# Nanobody variants against a YCII-related domain-containing protein

The target is a YCII-related domain-containing protein from Gammaproteobacteria.

Target sequence: MDYFAIVCFDVAESADGRAKAGEEHRQRLRDLEAEGRLLTAGPLPRTDAYGRITEGYQGSIIIAAFDSLESARQWAKVDPYNAEGVYMETAVYPYKKVF

Starting nanobody (VHH), numbered sequentially along the chain: QVQLVESGGGLVQPGGSLRLSCAASGFRFSAAWMNWVRQPPGKGLEWVSDINQSSREITYADSVEGRFTIIRDNDKKMVYLQMTSLKTEDTAVYYCARGASPKNGNLELKYLKYEGQGTQVTVSS

Folding the sequences together gives this model.
């Protein structure tokens, strides 16, 4: 398995969808972690005009192991956040752990 | 209240064409993935196609690829399924739903949100 970075970009008002589907979303991440496949994951906080961290999120980054780029894309695609309209876009890149 | 209303089904001969429509309301349509699933007579649900928010990612089941086209119109909050070269095995109740499914995997309904009554497509000589 190789690592892939899954970069997700939130819609402008994603808080309701994150609340509604958040537990199912986190369980998918716990499943990867239990398999030893999760390197790291977390939401990306919003910032104000001065770059200070504020309420809410603008995206997510997930770095985890998959058999292929396609299997990583399929895993990302079926996330319950996509049914609730949390992400406007998701991009997947191969990731090499150097540090 | 989320509503998905499928229409456009009917009786067609093999080789024919049909266009299904899905009218959506009660949720943030332009932000959700949308898909079509079908239920053949006496069988379980079968994934057909999905489309992301911008129509930049579209996937089809192998059995319909090249014959069916999924289309979304975010302004009208509509999803369509253009079906051509129809076969008797395409006979099913067709549903639109929110979310996406794995290609070539088992259909996992827990992440799909389908709320409509479906529309019957019958392909028969």
């Amino acid at each position: 398995m190789d690592y892939f970075a899954i970069v997700c970009f939130d819609v402008a008002e994603s808080a309701d969808g994150r609340a509604k589907a958040g537990e199912e979303h986190r369980q998918r991440l716990r499943d990867l972690e239990a398999e030893g496949r999760l390197l790291t994951a977390g939401p990306l906080p919003r910032t104000d005009a001065y770059g200070r961290i504020t309420e809410g999120y603008q995206g997510s980054i997930i770095i985890a192991a998959f058999d292929s780029l396609e299997s990583a894309r399929q895993w990302a695609k079926v996330d319950p956040y996509n049914a609730e309209g949390v992400y406007m876009e998701t991009a997947v890149y191969p990731y090499k752990k150097v540090f | 209240q989320v509503q998905l209303v499928e229409s456009g089904g009917g009786l067609v001969q093999p080789g024919g064409s049909l266009r299904l429509s899905c009218a959506a309301s009660g949720f943030r349509f332009s932000a959700a993935w949308m898909n079509w699933v079908r239920q053949p007579p006496g069988k379980g649900l079968e994934w057909v196609s999905d489309i992301n928010q911008s129509s930049r990612e579209i996937t089809y089941a192998d059995s319909v690829e090249g014959r069916f086209t999924i289309i979304r119109d975010n302004d009208k909050k509509m999803v369509y399924l253009q079906m051509t070269s129809l076969k008797t095995e395409d006979t099913a109740v067709y549903y639109c739903a929110r979310g996406a499914s794995p290609k070539n995997g088992n259909l996992e309904l827990k992440y799909l949100k389908y709320e409509g009554q479906g529309t019957q497509v019958t392909v028969s000589s």

All structures and binding changes described here are computed predictions rather than measurements.

1. If we introduce K to F at position 113 of the binder, predicted binding loosens. The replacement trades a positive charge for an aromatic ring, but neither version can be placed reliably on the target, so no contact explains the decline. The starting design remains the baseline.

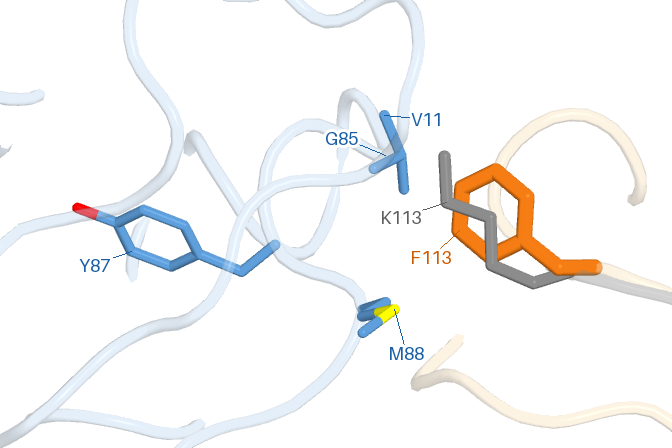
K to F at position 113 with target V11, G85, Y87 and M88, showing the old side chain in gray, the new one in orange and target residues in blue. The close-ups each come from a single predicted structure, whose polar contacts are dashed; the text counts only contacts that most of the models share.

2. With A to L at position 31, binding is expected to decrease relative to the baseline. Leucine adds hydrophobic bulk, yet the complex stays too uncertain to show where that bulk goes. A31 is retained.

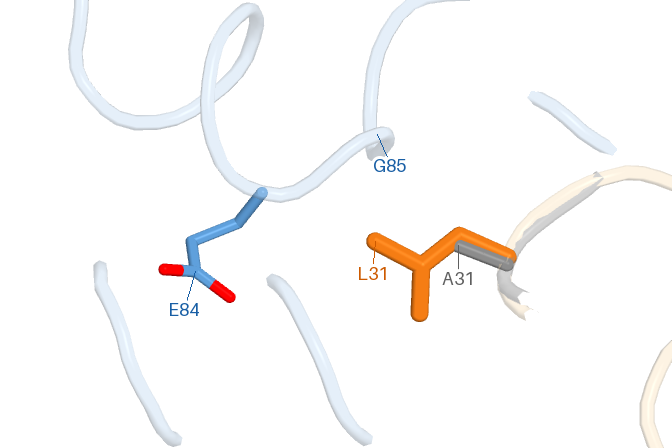
A to L at position 31, with target E84 and G85.

3. The change from R to N at position 98 seems to hurt predicted binding. A long, positive side chain at the base of the binder's third hypervariable loop (CDR3) becomes a short, neutral amide. Again there is no dependable geometry to interpret, and R98 stays.

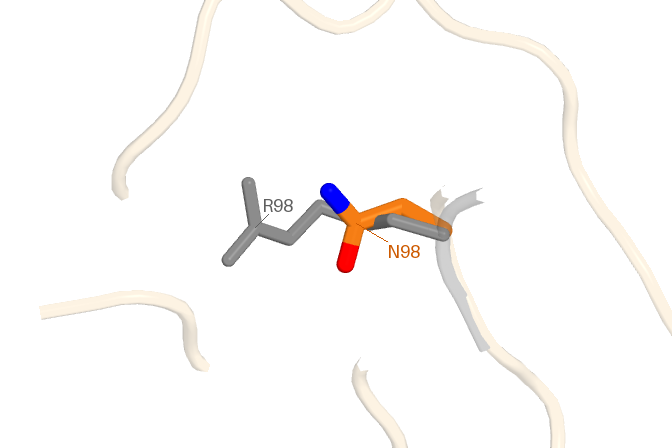
R to N at position 98, with no target residue near enough to be drawn.

4. For S to G at position 101, the prediction is that binding is up. The previously unsettled binder now takes a defined position, with G101 in CDR3 making a backbone hydrogen bond to target K77. Glycine has no side chain and reaches backbone angles that other residues find costly, so it may let the loop fit against this target helix. The variant becomes the baseline.

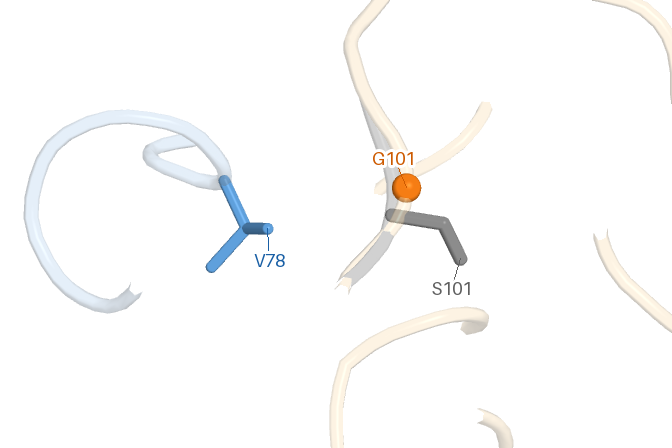
S to G at position 101, with target V78.

5. If we introduce A to H at position 32, we see much looser predicted binding. Binder A32 only grazes target N82, A83 and G85 at the end of a helix, and with histidine the binder no longer docks convincingly. The polar ring may be too large for the space available. The baseline keeps A32.

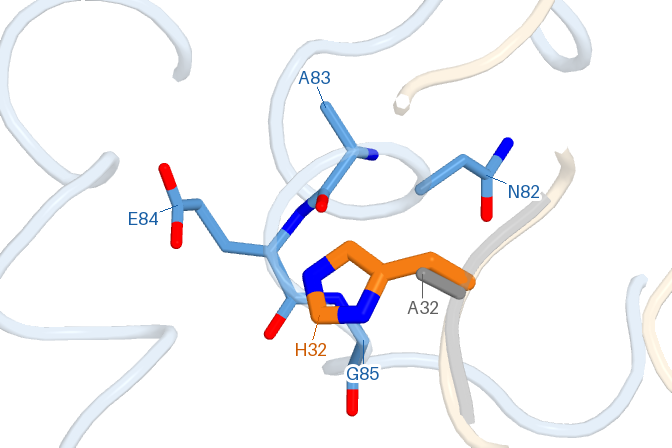
A to H at position 32, with target N82, A83, E84 and G85.

6. Once Y to L at position 111 is considered, binding is expected to fall far below the baseline. Binder Y111, in CDR3, rests against target E24, R28 and P80, whereas the leucine variant has no well-defined placement. A flat aromatic ring suits proline and the long side chains of charged residues, and a branched aliphatic group may fit that surface poorly. Y111 is kept.

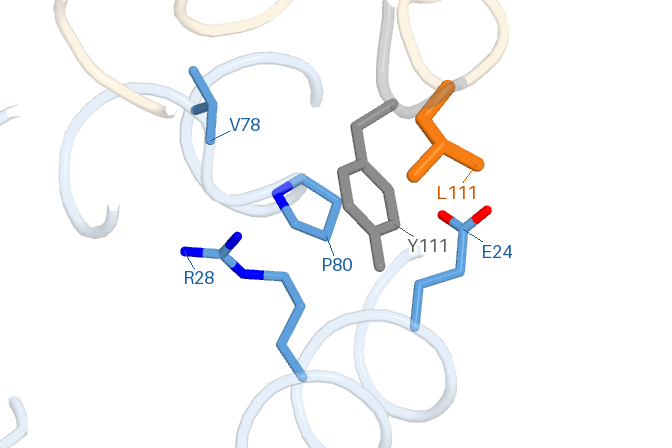
Y to L at position 111, with target E24, R28, V78 and P80.

7. The change from T to D at position 59 seems to help predicted binding. Binder T59, on the strand following CDR2, hydrogen-bonds to target K77, and aspartate turns this into a salt bridge. A negative charge facing the lysine, with little change in size, plausibly accounts for the gain. D59 joins G101 in the baseline.

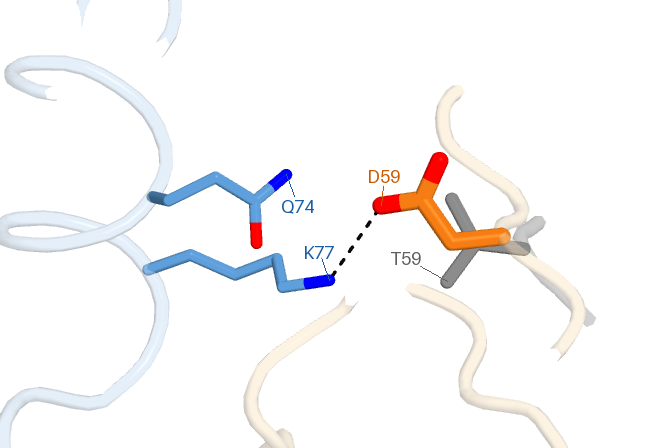
T to D at position 59, with target Q74 and K77.

8. The call for A to V at position 32 is that predicted binding is up. Where alanine makes only glancing contact, valine sits against target A83 and E84. Nearby in CDR1, binder R28 gains a hydrogen bond to the backbone of target G85. The small branched side chain probably fills a gap and helps seat the loop. V32 is carried forward.

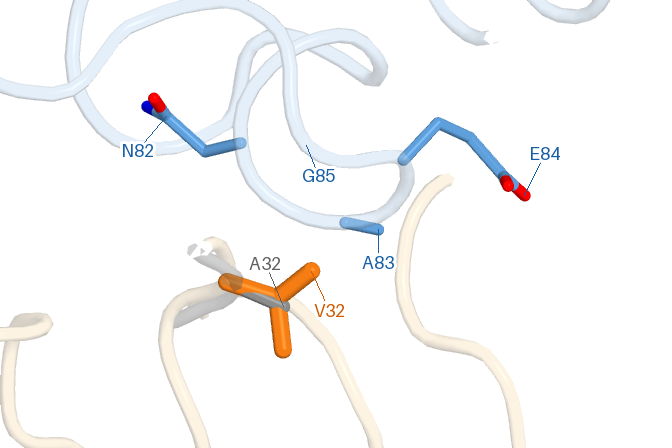
A to V at position 32, with target N82, A83, E84 and G85.

9. If we introduce V to H at position 32, modelled binding becomes far looser. Histidine hydrogen-bonds to the backbone of target A83 and lies against E84 and G85, while binder E57 and D59 gain salt bridges to target R73. However, binder R28 loses its bond to target G85, binder W33 loses its backbone pairing with target N82, and binder R98 no longer presses on target A83. The ring appears to shift the binder, at a cost the new contacts do not repay. V32 stays.

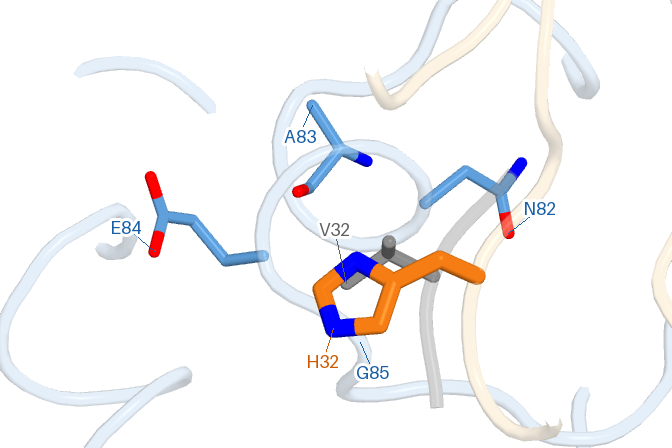
V to H at position 32, with target N82, A83, E84 and G85.

10. With V to W at position 32, binding is expected to decrease sharply. Valine's fit against target A83 and E84 gives way to a complex with no reliable arrangement. Together with both histidine variants, this suggests a size limit: there is room for more than alanine, but apparently not for an aromatic ring. The baseline is unchanged.

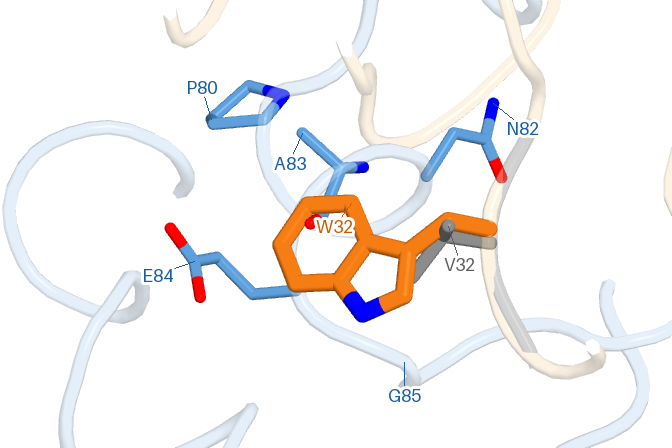
V to W at position 32, with target P80, N82, A83, E84 and G85.

11. The change from R to T at position 28 of the binder seems to do little to predicted binding. The arginine lies along target E13 and hydrogen-bonds to the backbones of E13 and G85, while the shorter threonine makes no lasting contact. Those bonds may contribute little because they compete with water and restrain a flexible side chain. With no clear gain, the baseline keeps R28.

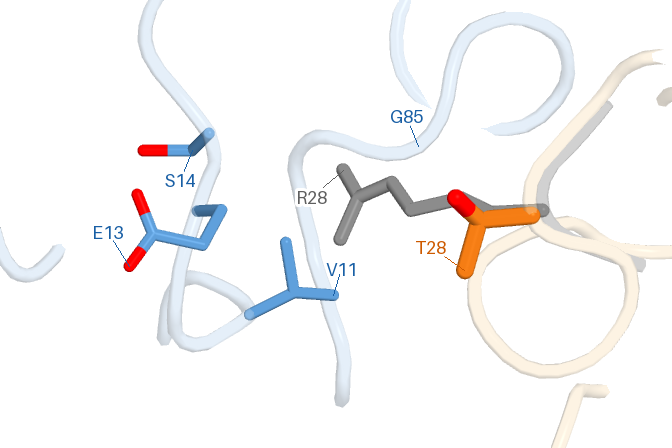
R to T at binder position 28, with target V11, E13, S14 and G85.

12. For Y to P at position 111, the prediction is that binding is roughly flat. Proline gives up tyrosine's contacts with target E24, R28 and P80 and forms no persistent ones of its own, but binder E57 and D59 gain salt bridges to target R73, which may compensate. The contacts do not settle why proline is tolerated when leucine is not, and the baseline has also changed since step 6. Y111 remains.

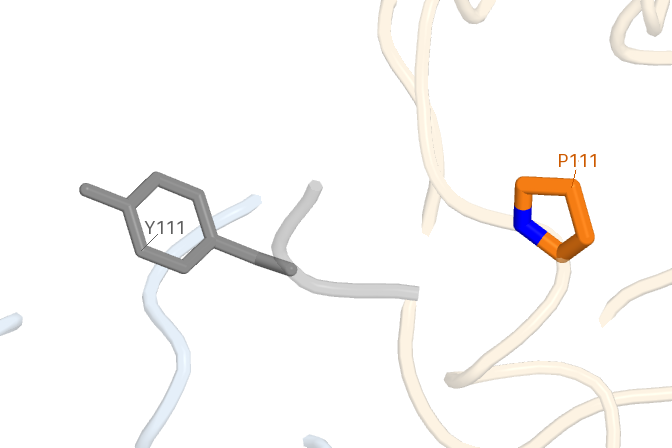
Y to P at position 111, with no target residue near enough to be drawn.

13. If we introduce G to Y at position 101, much looser binding is predicted. The backbone hydrogen bond to target K77 survives, binder A31 gains contact with target G85, and binder S54 hydrogen-bonds to target E89. Against this, binder V32 parts from target E84, and binder R98 loses both its contact with target A83 and its salt bridge to E84. As serine also ranks below glycine, a side chain here may disturb the seating of the loops. G101 is retained.

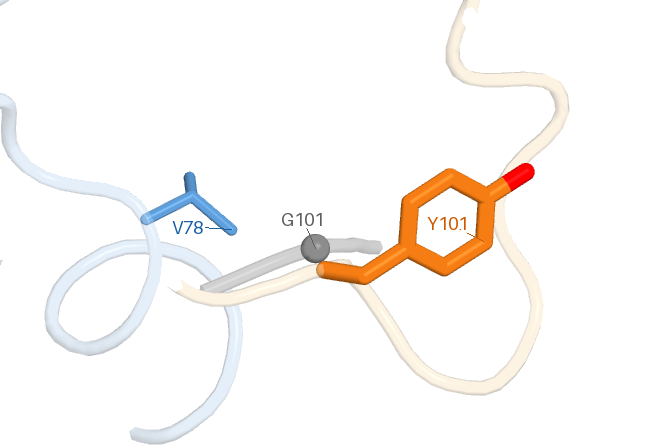
G to Y at position 101, with target V78.

14. Once W to S at position 33 is considered, binding is expected to drop far below the baseline. Binder W33 lies against target K77 and N82 and forms a backbone-to-backbone hydrogen bond with N82. With serine, no trustworthy docking remains. Serine could in principle make the same backbone bond, so the loss probably reflects the missing indole surface. W33 stays.

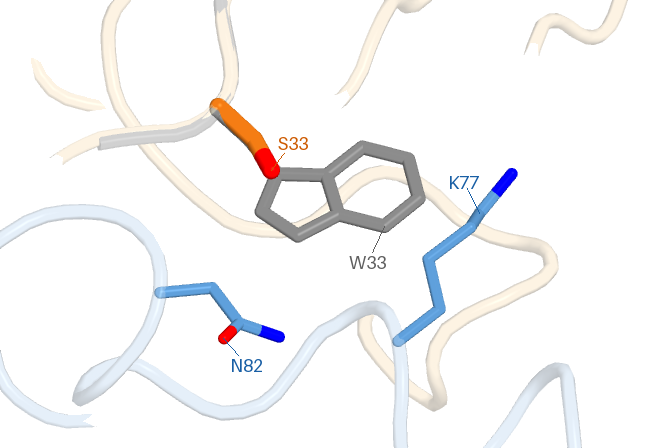
W to S at position 33, with target K77 and N82.

15. The change from W to E at position 33 seems to hurt predicted binding severely. Although glutamate could pair with target K77, the binder's position becomes indeterminate. A complementary charge, useful at position 59, apparently cannot substitute for a broad ring covering target K77 and N82. The replacement is not adopted.

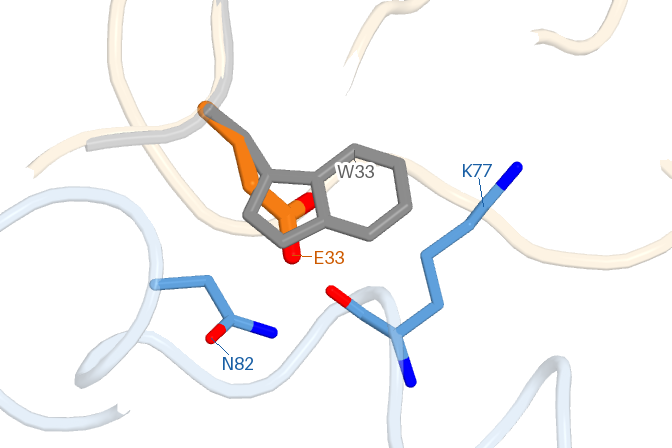
W to E at position 33, with target K77 and N82.

16. The call for R to M at position 98 is that predicted binding is sharply down. Binder R98 contacts target A83, hydrogen-bonds to its backbone and forms a salt bridge with target E84, despite lying near the like charge of target K20. Methionine would relieve that repulsion, yet the variant finds no settled placement. Since neutral asparagine also ranks lower, arginine's charge and hydrogen bonding probably outweigh the repulsion. R98 is kept.

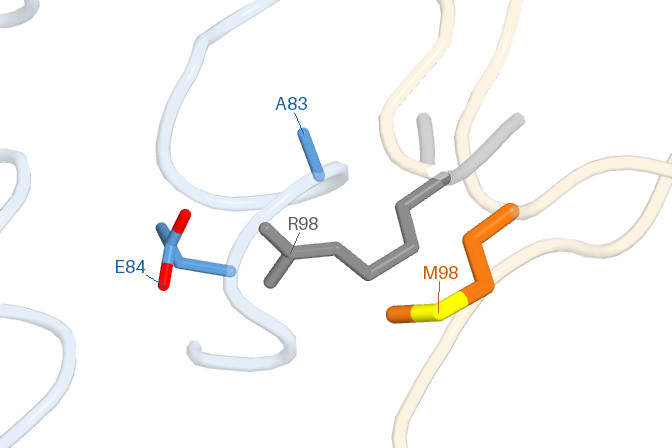
R to M at position 98, with target A83 and E84.

The best design of the series combines S to G at position 101, T to D at position 59 and A to V at position 32. It ranks far above the start in predicted binding, and its interface is modelled with confidence.

Final sequence: QVQLVESGGGLVQPGGSLRLSCAASGFRFSAVWMNWVRQPPGKGLEWVSDINQSSREIDYADSVEGRFTIIRDNDKKMVYLQMTSLKTEDTAVYYCARGAGPKNGNLELKYLKYEGQGTQVTVSS

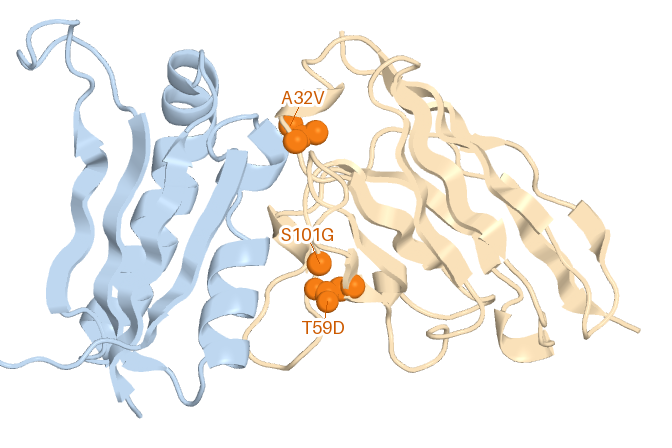
The final complex, with the target in pale blue, the binder in pale orange and the side chains that differ from the start as orange spheres.

The predictions favor a binder built around target K77 and the helix end from N82 to G85. Target K77 is best met by acidic residues, D50 and D59, the latter also hydrogen-bonding to target Q74. It is further enclosed by binder W33, A100 and the backbone of G101. The helix end favors a broad aromatic residue at binder position 33, a compact hydrophobic one such as valine at 32, and arginine at 98 to pair with target E84.

Around this core, binder K113 forms a salt bridge with target E24, and lysine is preferred to phenylalanine there, although that comparison involves only the starting design. Binder Q53 engages target M88 and the backbone of Y87, but its contribution is untested. The contacts of binder R28 and Y111 appear more expendable, since threonine and proline respectively leave predicted binding about level.

The predictions argue against aromatic rings at binder position 32, serine or glutamate at 33, neutral residues at 98, side chains at 101, and leucine at 31 or 111. They also disfavor gaining peripheral contacts at the expense of those with target N82, A83 and E84.